Reading a Toxin Surface: Worked Trials in Minibinder Design

How does a small protein hold a surface that is greasy in one place and strongly charged in the next? The target site has a helix offering leucine, isoleucine and phenylalanine side chains, lysines close by, arginines on a strand and in a loop, and a loop with an exposed tyrosine. Oily patches call for side chains that shed water; charged ones call for partners of opposite charge or good hydrogen-bonding ability. A binder has to meet both demands at once.

The target is a PemK/MazF family toxin of a type II toxin-antitoxin system, from an unclassified Spiroplasma. The binder is a minibinder of 80 residues. Nobody has measured binding here: the structures and the outcomes are all computed, and every ranking is a prediction.

Target sequence: MKINIRQWNIYLAWVPYTENFSKRETRPVIVIRKHGGDVIILPITSQIEKKYQFDLEINLNLPSLIKVGNIQSINQKDIIAPYQNLVTKKIIYLNKNKKLEIINNLNKLFTE

Starting binder sequence: HHHHHHDEDEEEEDEEDAELEEQMLELGKKYWPTQRKLLAEAEKNGMSLAQFLAAMSPRERNMFLFALSYAEEYEKEQAQ

Each trial modifies the incumbent, the best design so far, and is compared with it. The starting design is the first incumbent. The model does not settle on a reliable pose for it, so its contacts cannot be read.

1. Trial 1 puts phenylalanine in place of Leu27, in the binder's first helix. What the leucine touches is unknown, because the incumbent's pose is unresolved. Does a larger, aromatic side chain help? Prediction: the variant ranks lower, and the starting design remains the incumbent. The new pose is unresolved too, so the contacts offer no explanation.

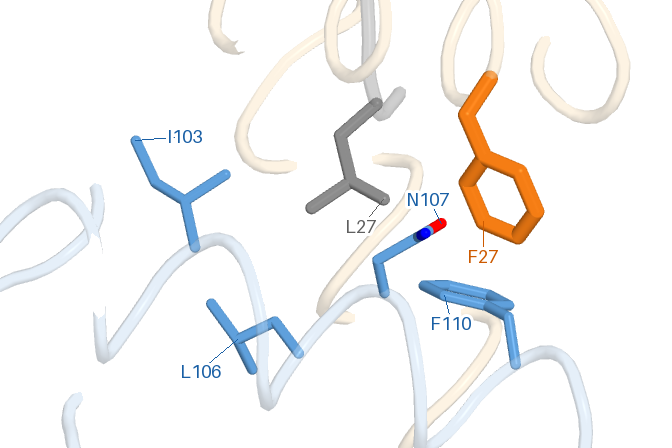
Close-up of phenylalanine in place of Leu27, with the old side chain gray, the new one orange, and target residues Ile103, Leu106, Asn107 and Phe110 blue. These views use one predicted model apiece and draw its polar contacts as dashes; a bond that most other predictions lack is treated as absent in the text.

2. Trial 2 makes two substitutions: tryptophan in place of Asp9, in the N-terminal loop, and leucine in place of Met63, in the third helix. Neither old residue has a readable contact. What does the pair do? Prediction: affinity rises, and this design becomes the incumbent. A pose now emerges, in which Leu63 packs against the target's Ile71, Leu109 and Phe110, while Trp9 only grazes Tyr93. An oily leucine plausibly suits that oily pocket, but the trial cannot divide the credit between the two.

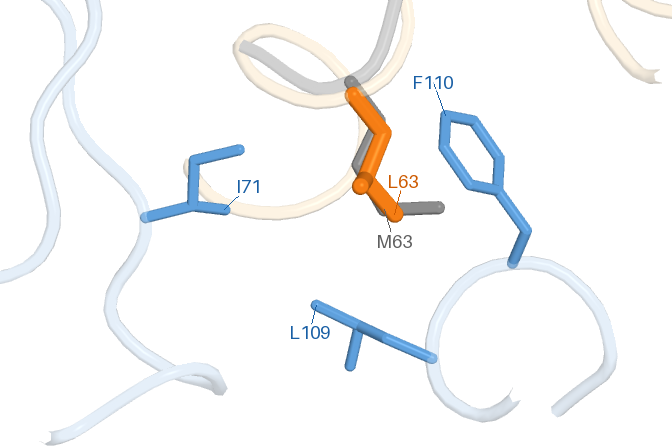
Close-up of leucine in place of Met63, with target residues Ile71, Leu109 and Phe110.

3. Trial 3 puts isoleucine in place of Ser69, in the third helix. The serine hydrogen-bonds to the target's Arg33 through both its backbone and its side chain, and lies against Arg33 and His35. Can an oily side chain take over? Prediction: the substitution is expected to destabilize the complex severely, and the incumbent stands. No reliable pose remains. The likely reason is that isoleucine's side chain cannot hydrogen-bond to Arg33.

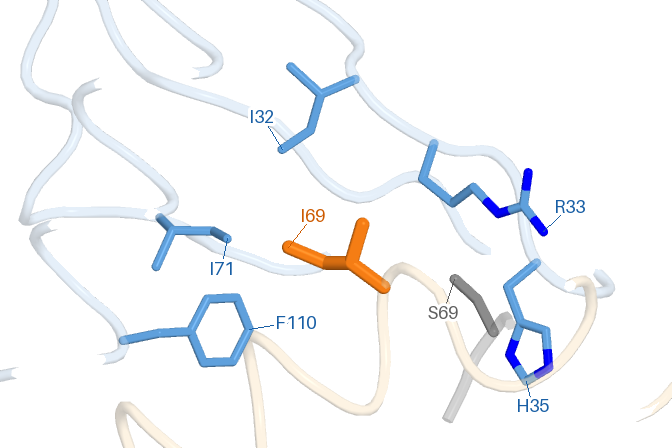
Close-up of isoleucine in place of Ser69, the variant laid onto the earlier design's pose, with target residues Ile32, Arg33, His35, Ile71 and Phe110.

4. Trial 4 combines valine in place of Glu12, in the loop, with threonine in place of Leu27. Glu12 makes only slight contact with the target's Tyr93; Leu27, now readable, nestles against Leu106, Asn107 and Phe110. Is a smaller, more polar residue enough at position 27? Prediction: affinity falls steeply, and the incumbent is kept. The model loses its pose. Threonine probably offers too little oily surface for Leu106 and Phe110, though the valine may share the blame.

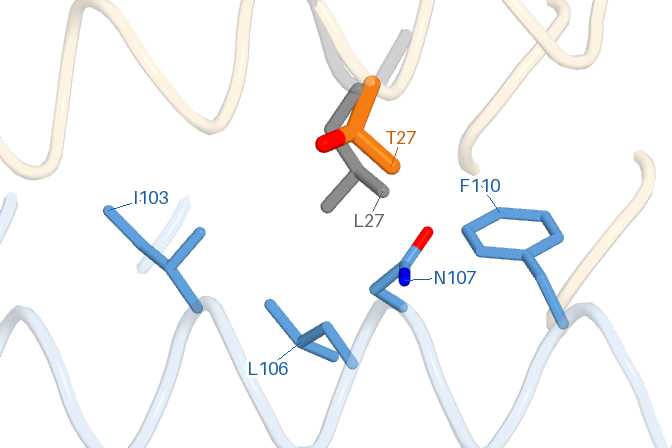
Close-up of threonine in place of Leu27, the variant laid onto the earlier design's pose, with target residues Ile103, Leu106, Asn107 and Phe110.

5. Trial 5 puts arginine in place of Tyr31, in the first helix. The tyrosine hydrogen-bonds to the target's Asn107 and packs against Asn107, Phe110 and Thr111. Can a long, charged side chain do the same work? Prediction: the variant ranks lower, so the incumbent is unchanged. Its contacts can no longer be read with any trust. One plausible reason is that arginine lacks the aromatic ring that tyrosine sets against Phe110.

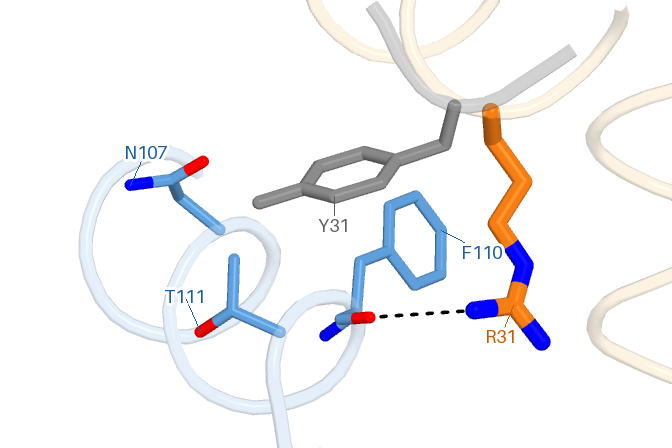
Close-up of arginine in place of Tyr31, with target residues Asn107, Phe110 and Thr111.

6. Trial 6 puts lysine in place of Glu73, near the end of the third helix. The glutamate forms a salt bridge with the target's Arg33. What follows from reversing its charge? Prediction: the complex is strongly destabilized, and the incumbent holds its place. The pose becomes unreliable. Lysine and Arg33 are both positive, so repulsion probably replaces attraction.

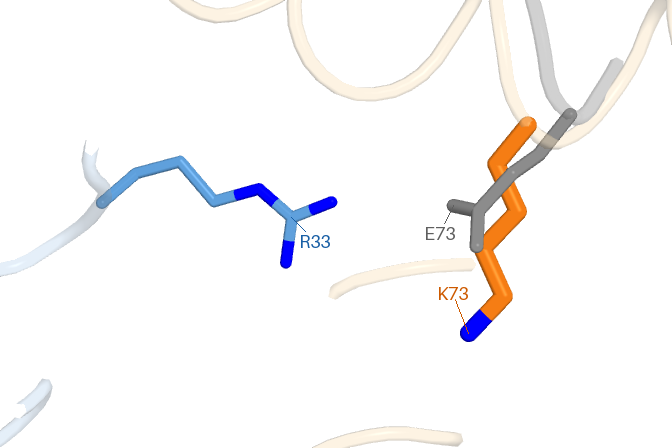
Close-up of lysine in place of Glu73, with target residue Arg33.

7. Trial 7 makes two substitutions: histidine in place of Glu13, in the loop, and glutamine in place of Tyr70, in the third helix. Glu13 forms a salt bridge with the target's Arg6, and Tyr70 rests on Arg33. Are these contacts expendable? Prediction: the variant ranks far lower, and the incumbent carries on. No dependable pose is left. The pair removes a negative charge facing Arg6 and an aromatic ring beside Arg33; either loss could matter, and the trial does not separate them.

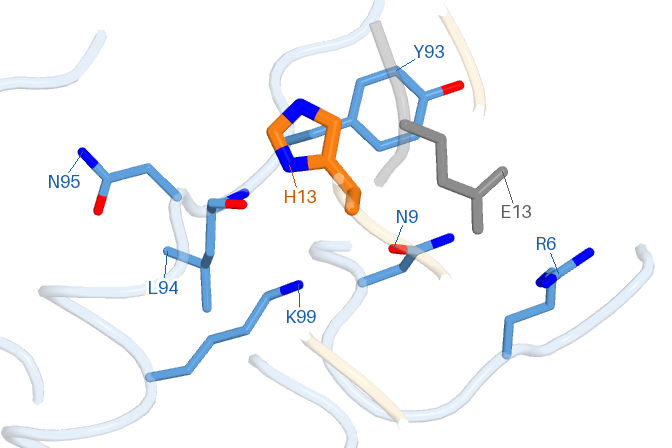
Close-up of histidine in place of Glu13, the variant laid onto the earlier design's pose, with target residues Arg6, Asn9, Tyr93, Leu94, Asn95 and Lys99.

8. Trial 8 puts arginine in place of Leu63, the residue introduced in trial 2. The leucine sits against the target's Ile71, Leu109 and Phe110. Will this spot accept a charge? Prediction: affinity falls, and the incumbent stays. The variant's contacts are not resolved. Arginine probably pays a price for placing its charge among oily neighbors.

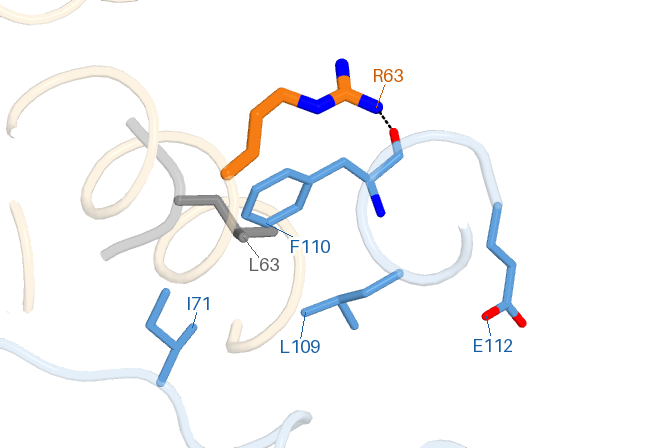
Close-up of arginine in place of Leu63, with target residues Ile71, Leu109, Phe110 and Glu112.

9. Trial 9 combines glutamine in place of His5, in the N-terminal loop, with tryptophan in place of Tyr70. His5 has no lasting contact, while Tyr70 lies against the target's Arg33. Is any aromatic ring good enough at position 70? Prediction: the pair ranks lower, and the incumbent survives. The pose is again unresolved. Since tryptophan keeps an aromatic ring, loss of aromaticity cannot be the cause; its extra bulk might be, but the contacts do not settle it.

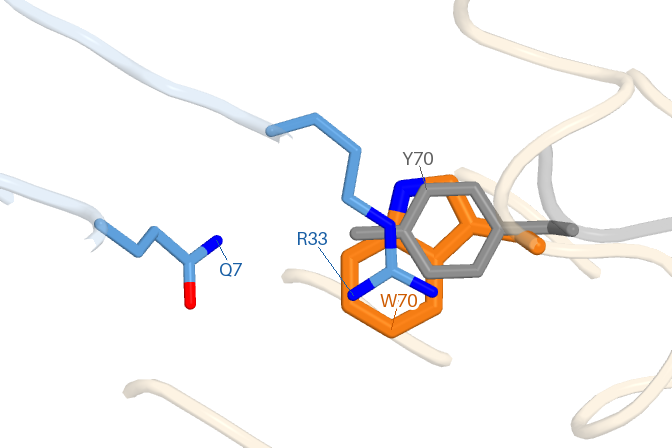
Close-up of tryptophan in place of Tyr70, with target residues Gln7 and Arg33.

10. Trial 10 shortens two acidic loop residues, with aspartate in place of both Glu8 and Glu10. Glu8 has a fleeting contact with the target's Tyr93, and Glu10 packs against the same residue. Does the length of these side chains matter? Prediction: affinity is essentially unchanged, so the incumbent is retained. Neither aspartate holds a steady contact. The negative charges remain, which may be why so little changes.

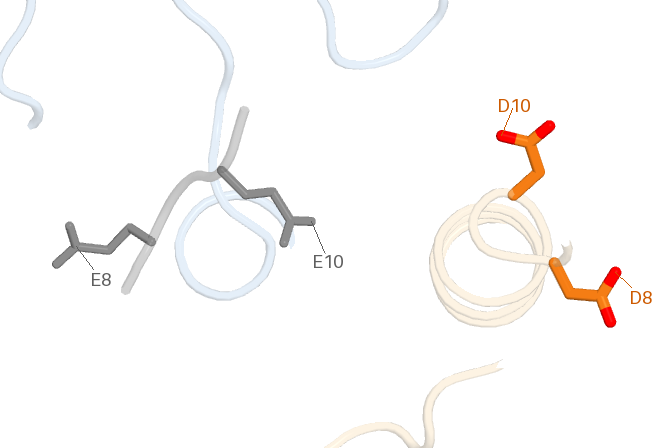
Close-up of aspartate in place of Glu8 and Glu10, the old binder laid onto the new pose, with no target residue close enough to be drawn.

11. Trial 11 puts valine in place of Leu20, in the first helix. The leucine packs against the target's Lys96, Lys99 and Leu100. What does trimming it do? Prediction: the complex is greatly stabilized, and the valine design becomes the incumbent. Val20 keeps Lys99 and Leu100, gives up Lys96 and gains Trp8. Elsewhere, Trp9 now packs on Leu60, Glu11 hydrogen-bonds to Asn85 and Asp17 meets Lys96, while Lys30 loses a hydrogen bond to Asn107 and Phe66 loses Ile40. The smaller side chain may simply fit better beside Trp8.

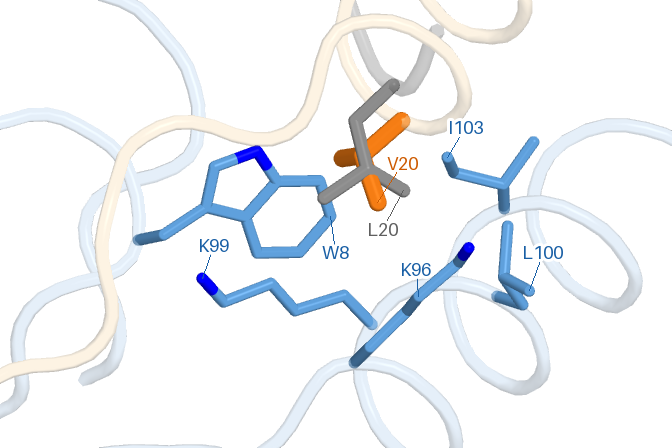
Close-up of valine in place of Leu20, with target residues Trp8, Lys96, Lys99, Leu100 and Ile103.

12. Trial 12 pairs glutamine in place of Glu16, in the loop, with isoleucine in place of Leu63. Glu16 forms a salt bridge with the target's Arg6, and Leu63 packs on Ile71, Leu109 and Phe110. Can a neutral residue and a differently branched oily one stand in? Prediction: the variant ranks far lower, and the incumbent remains. Gln16 has no steady contact, and Ile63 keeps only Phe110. Tyr31 loses its packing on Asn107 and Thr111, and Glu11 its bond to Asn85, although Lys30 regains Asn107. The lost charge and the changed shape are both plausible causes.

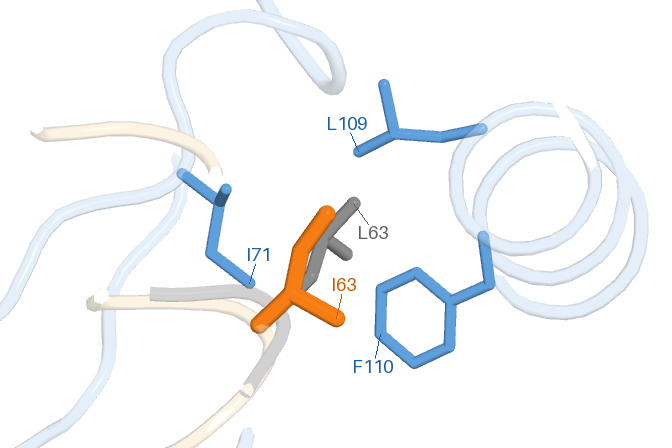
Close-up of isoleucine in place of Leu63 in trial 12, with target residues Ile71, Leu109 and Phe110.

13. Trial 13 repeats isoleucine in place of Leu63 but puts glycine in place of Glu16. The old contacts are those of trial 12: Arg6 for the glutamate; Ile71, Leu109 and Phe110 for the leucine. Does removing the side chain at position 16 altogether change the answer? Prediction: affinity drops heavily, and the incumbent stands. Gly16 touches nothing steadily, and Ile63 again keeps only Phe110. Asn62 loses a hydrogen bond to Ser73, Arg59 its packing on Gly69, and Tyr31 its packing on Asn107, while Lys30 gains a bond to Asn107. Glycine, like glutamine, cannot supply the negative charge for Arg6, but the shared isoleucine may be equally to blame.

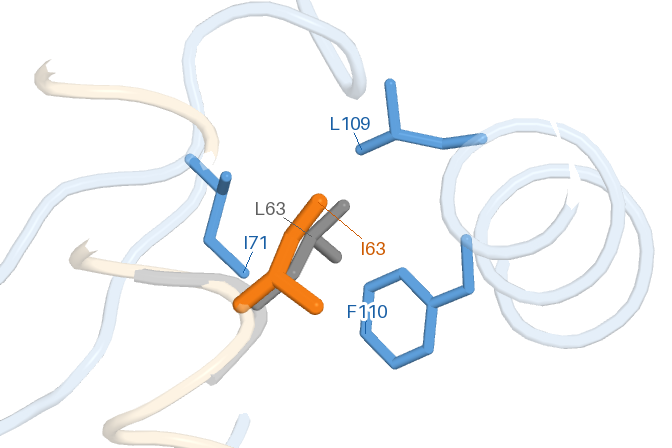
Close-up of isoleucine in place of Leu63 in trial 13, with target residues Ile71, Leu109 and Phe110.

14. Trial 14 combines arginine in place of Glu11, in the loop, with leucine in place of Ala67, in the third helix. Glu11 hydrogen-bonds to the target's Asn85 and packs on Lys90; Ala67 packs on Phe110. Do a reversed charge and a larger oily group fit? Prediction: the pair is expected to be strongly destabilizing, and the incumbent is kept. Arg11 moves onto Tyr93, and Leu67 still meets Phe110. Asp17 gains a salt bridge with Lys99 and Lys30 a bond to Asn107, but Glu8 loses Ile58 and Lys98, and Trp9 loses its hydrogen bond to the backbone of Asn59. Positive charge near Lys90 is a likely problem, though leucine's part is unknown.

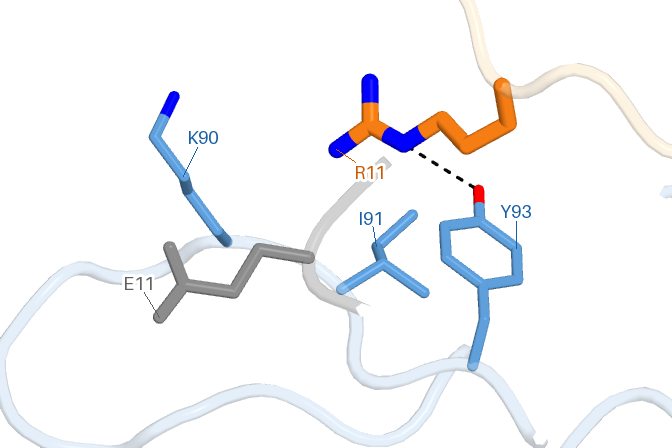
Close-up of arginine in place of Glu11, the old binder laid onto the new pose, with target residues Lys90, Ile91 and Tyr93.

15. Trial 15 exchanges two acids for each other's type: glutamate in place of Asp7 and aspartate in place of Glu10, both in the loop. Asp7 hydrogen-bonds to the target's Asn95 through its backbone. Glu10 pairs backbone to backbone with Tyr93 and packs on Asn95. Can so mild a change register? Prediction: affinity rises, and this design becomes the incumbent. Both backbone hydrogen bonds persist, while the packing of residue 10 on Asn95 disappears. The listed contacts therefore do not explain the gain, and it belongs to the pair.

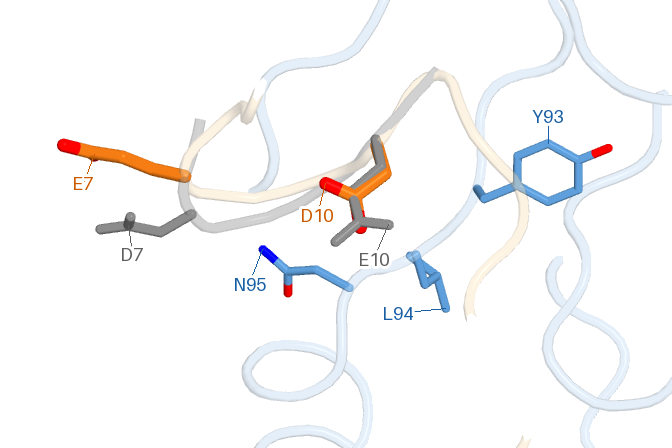
Close-up of glutamate in place of Asp7 and aspartate in place of Glu10, with target residues Tyr93, Leu94 and Asn95.

16. Trial 16 puts arginine in place of Leu38, in the first helix. The leucine has no steady contact with the target. Does adding a charge here matter? Prediction: the ranking barely moves, and the incumbent is unchanged. Arg38 has no steady contact either, which fits a position that plays little direct part in binding.

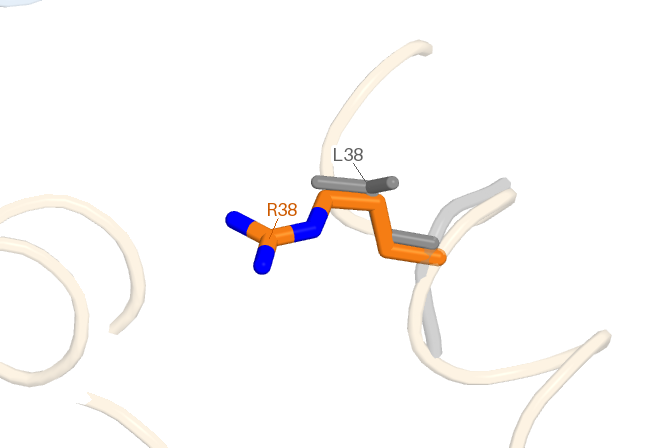
Close-up of arginine in place of Leu38, with no target residue close enough to be drawn.

17. Trial 17 combines glutamine in place of Glu13 with aspartate in place of Ser69. Glu13 forms a salt bridge with the target's Arg6 and packs on Tyr93; Ser69 hydrogen-bonds to Arg33 through backbone and side chain and packs on it. Could an acid at position 69 serve Arg33 better? Prediction: the variant ranks far lower, and the incumbent stays. The pose dissolves. Glutamine gives up the charge facing Arg6, a plausible cost; aspartate's negative charge should attract Arg33, yet it does not rescue the pair.

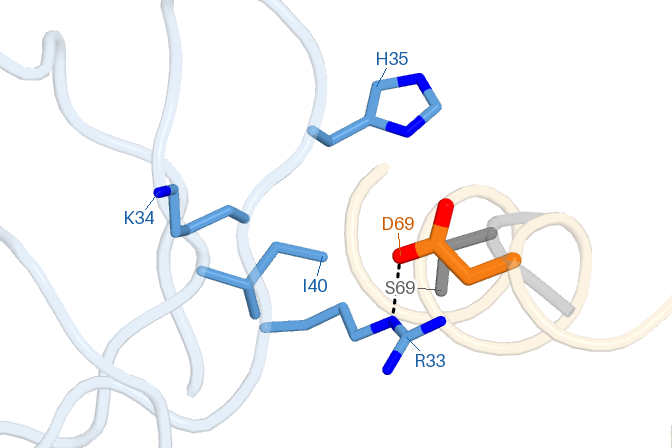
Close-up of aspartate in place of Ser69, with target residues Arg33, Lys34, His35 and Ile40.

The best design overall is therefore the one from trial 15, which carries Glu7, Trp9, Asp10, Val20 and Leu63. It ranks far higher than the start, and its modelled interface is well resolved.

Final binder sequence: HHHHHHEEWDEEEDEEDAEVEEQMLELGKKYWPTQRKLLAEAEKNGMSLAQFLAAMSPRERNLFLFALSYAEEYEKEQAQ

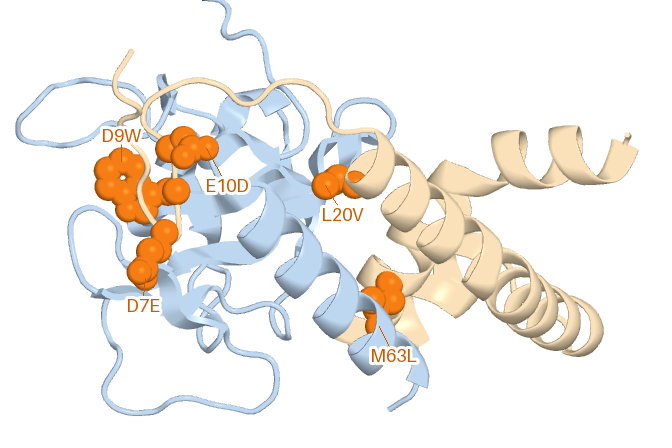
The whole final complex, with the target pale blue, the binder pale orange, and the side chains that differ from the start shown as orange spheres.

What does this target want from a binder? The predictions favor an oily core facing the target's C-terminal helix. Leu27 and Leu63 meet Phe110, with Leu106 beside the first and Leu109 beside the second. Position 63 disfavors arginine, and isoleucine ranks far lower there in two pairings that also remove Glu16. Position 27 does poorly with phenylalanine, and with threonine when Glu12 is also replaced. Val20 suits the space by Trp8 and Leu100 better than leucine does, so more bulk is not always better. Tyr31 combines a ring for Phe110 with a hydrogen bond to Asn107, and arginine is a poor substitute.

Around this core, the predictions favor negative charge facing the target's basic residues. In the final model Glu13 pairs with Arg6, Asp14 with Lys99, and Asp17 and Glu19 with Lys96. Reversing the charge at Glu73 is costly, even though that residue has no listed contact in the final model. Losing the acid at positions 13 or 16, or reversing it at 11, appears only in pairs that rank far lower, so those lessons are suggestive. Trading one acid for the other in the loop is tolerated, and one such pair helps.

Arg33 is met by Ser69, small and able to hydrogen-bond, and by Tyr70. Isoleucine at 69 is strongly disfavored; aspartate there, and glutamine or tryptophan at 70, fail only in company with other substitutions. Trp9, which packs on Leu60 and Ile92, arrives together with Leu63, so its own worth remains untested. The safest course the predictions suggest is to keep the oily core snug, keep acids facing the lysines and arginines, and leave the contacts to Arg33 alone.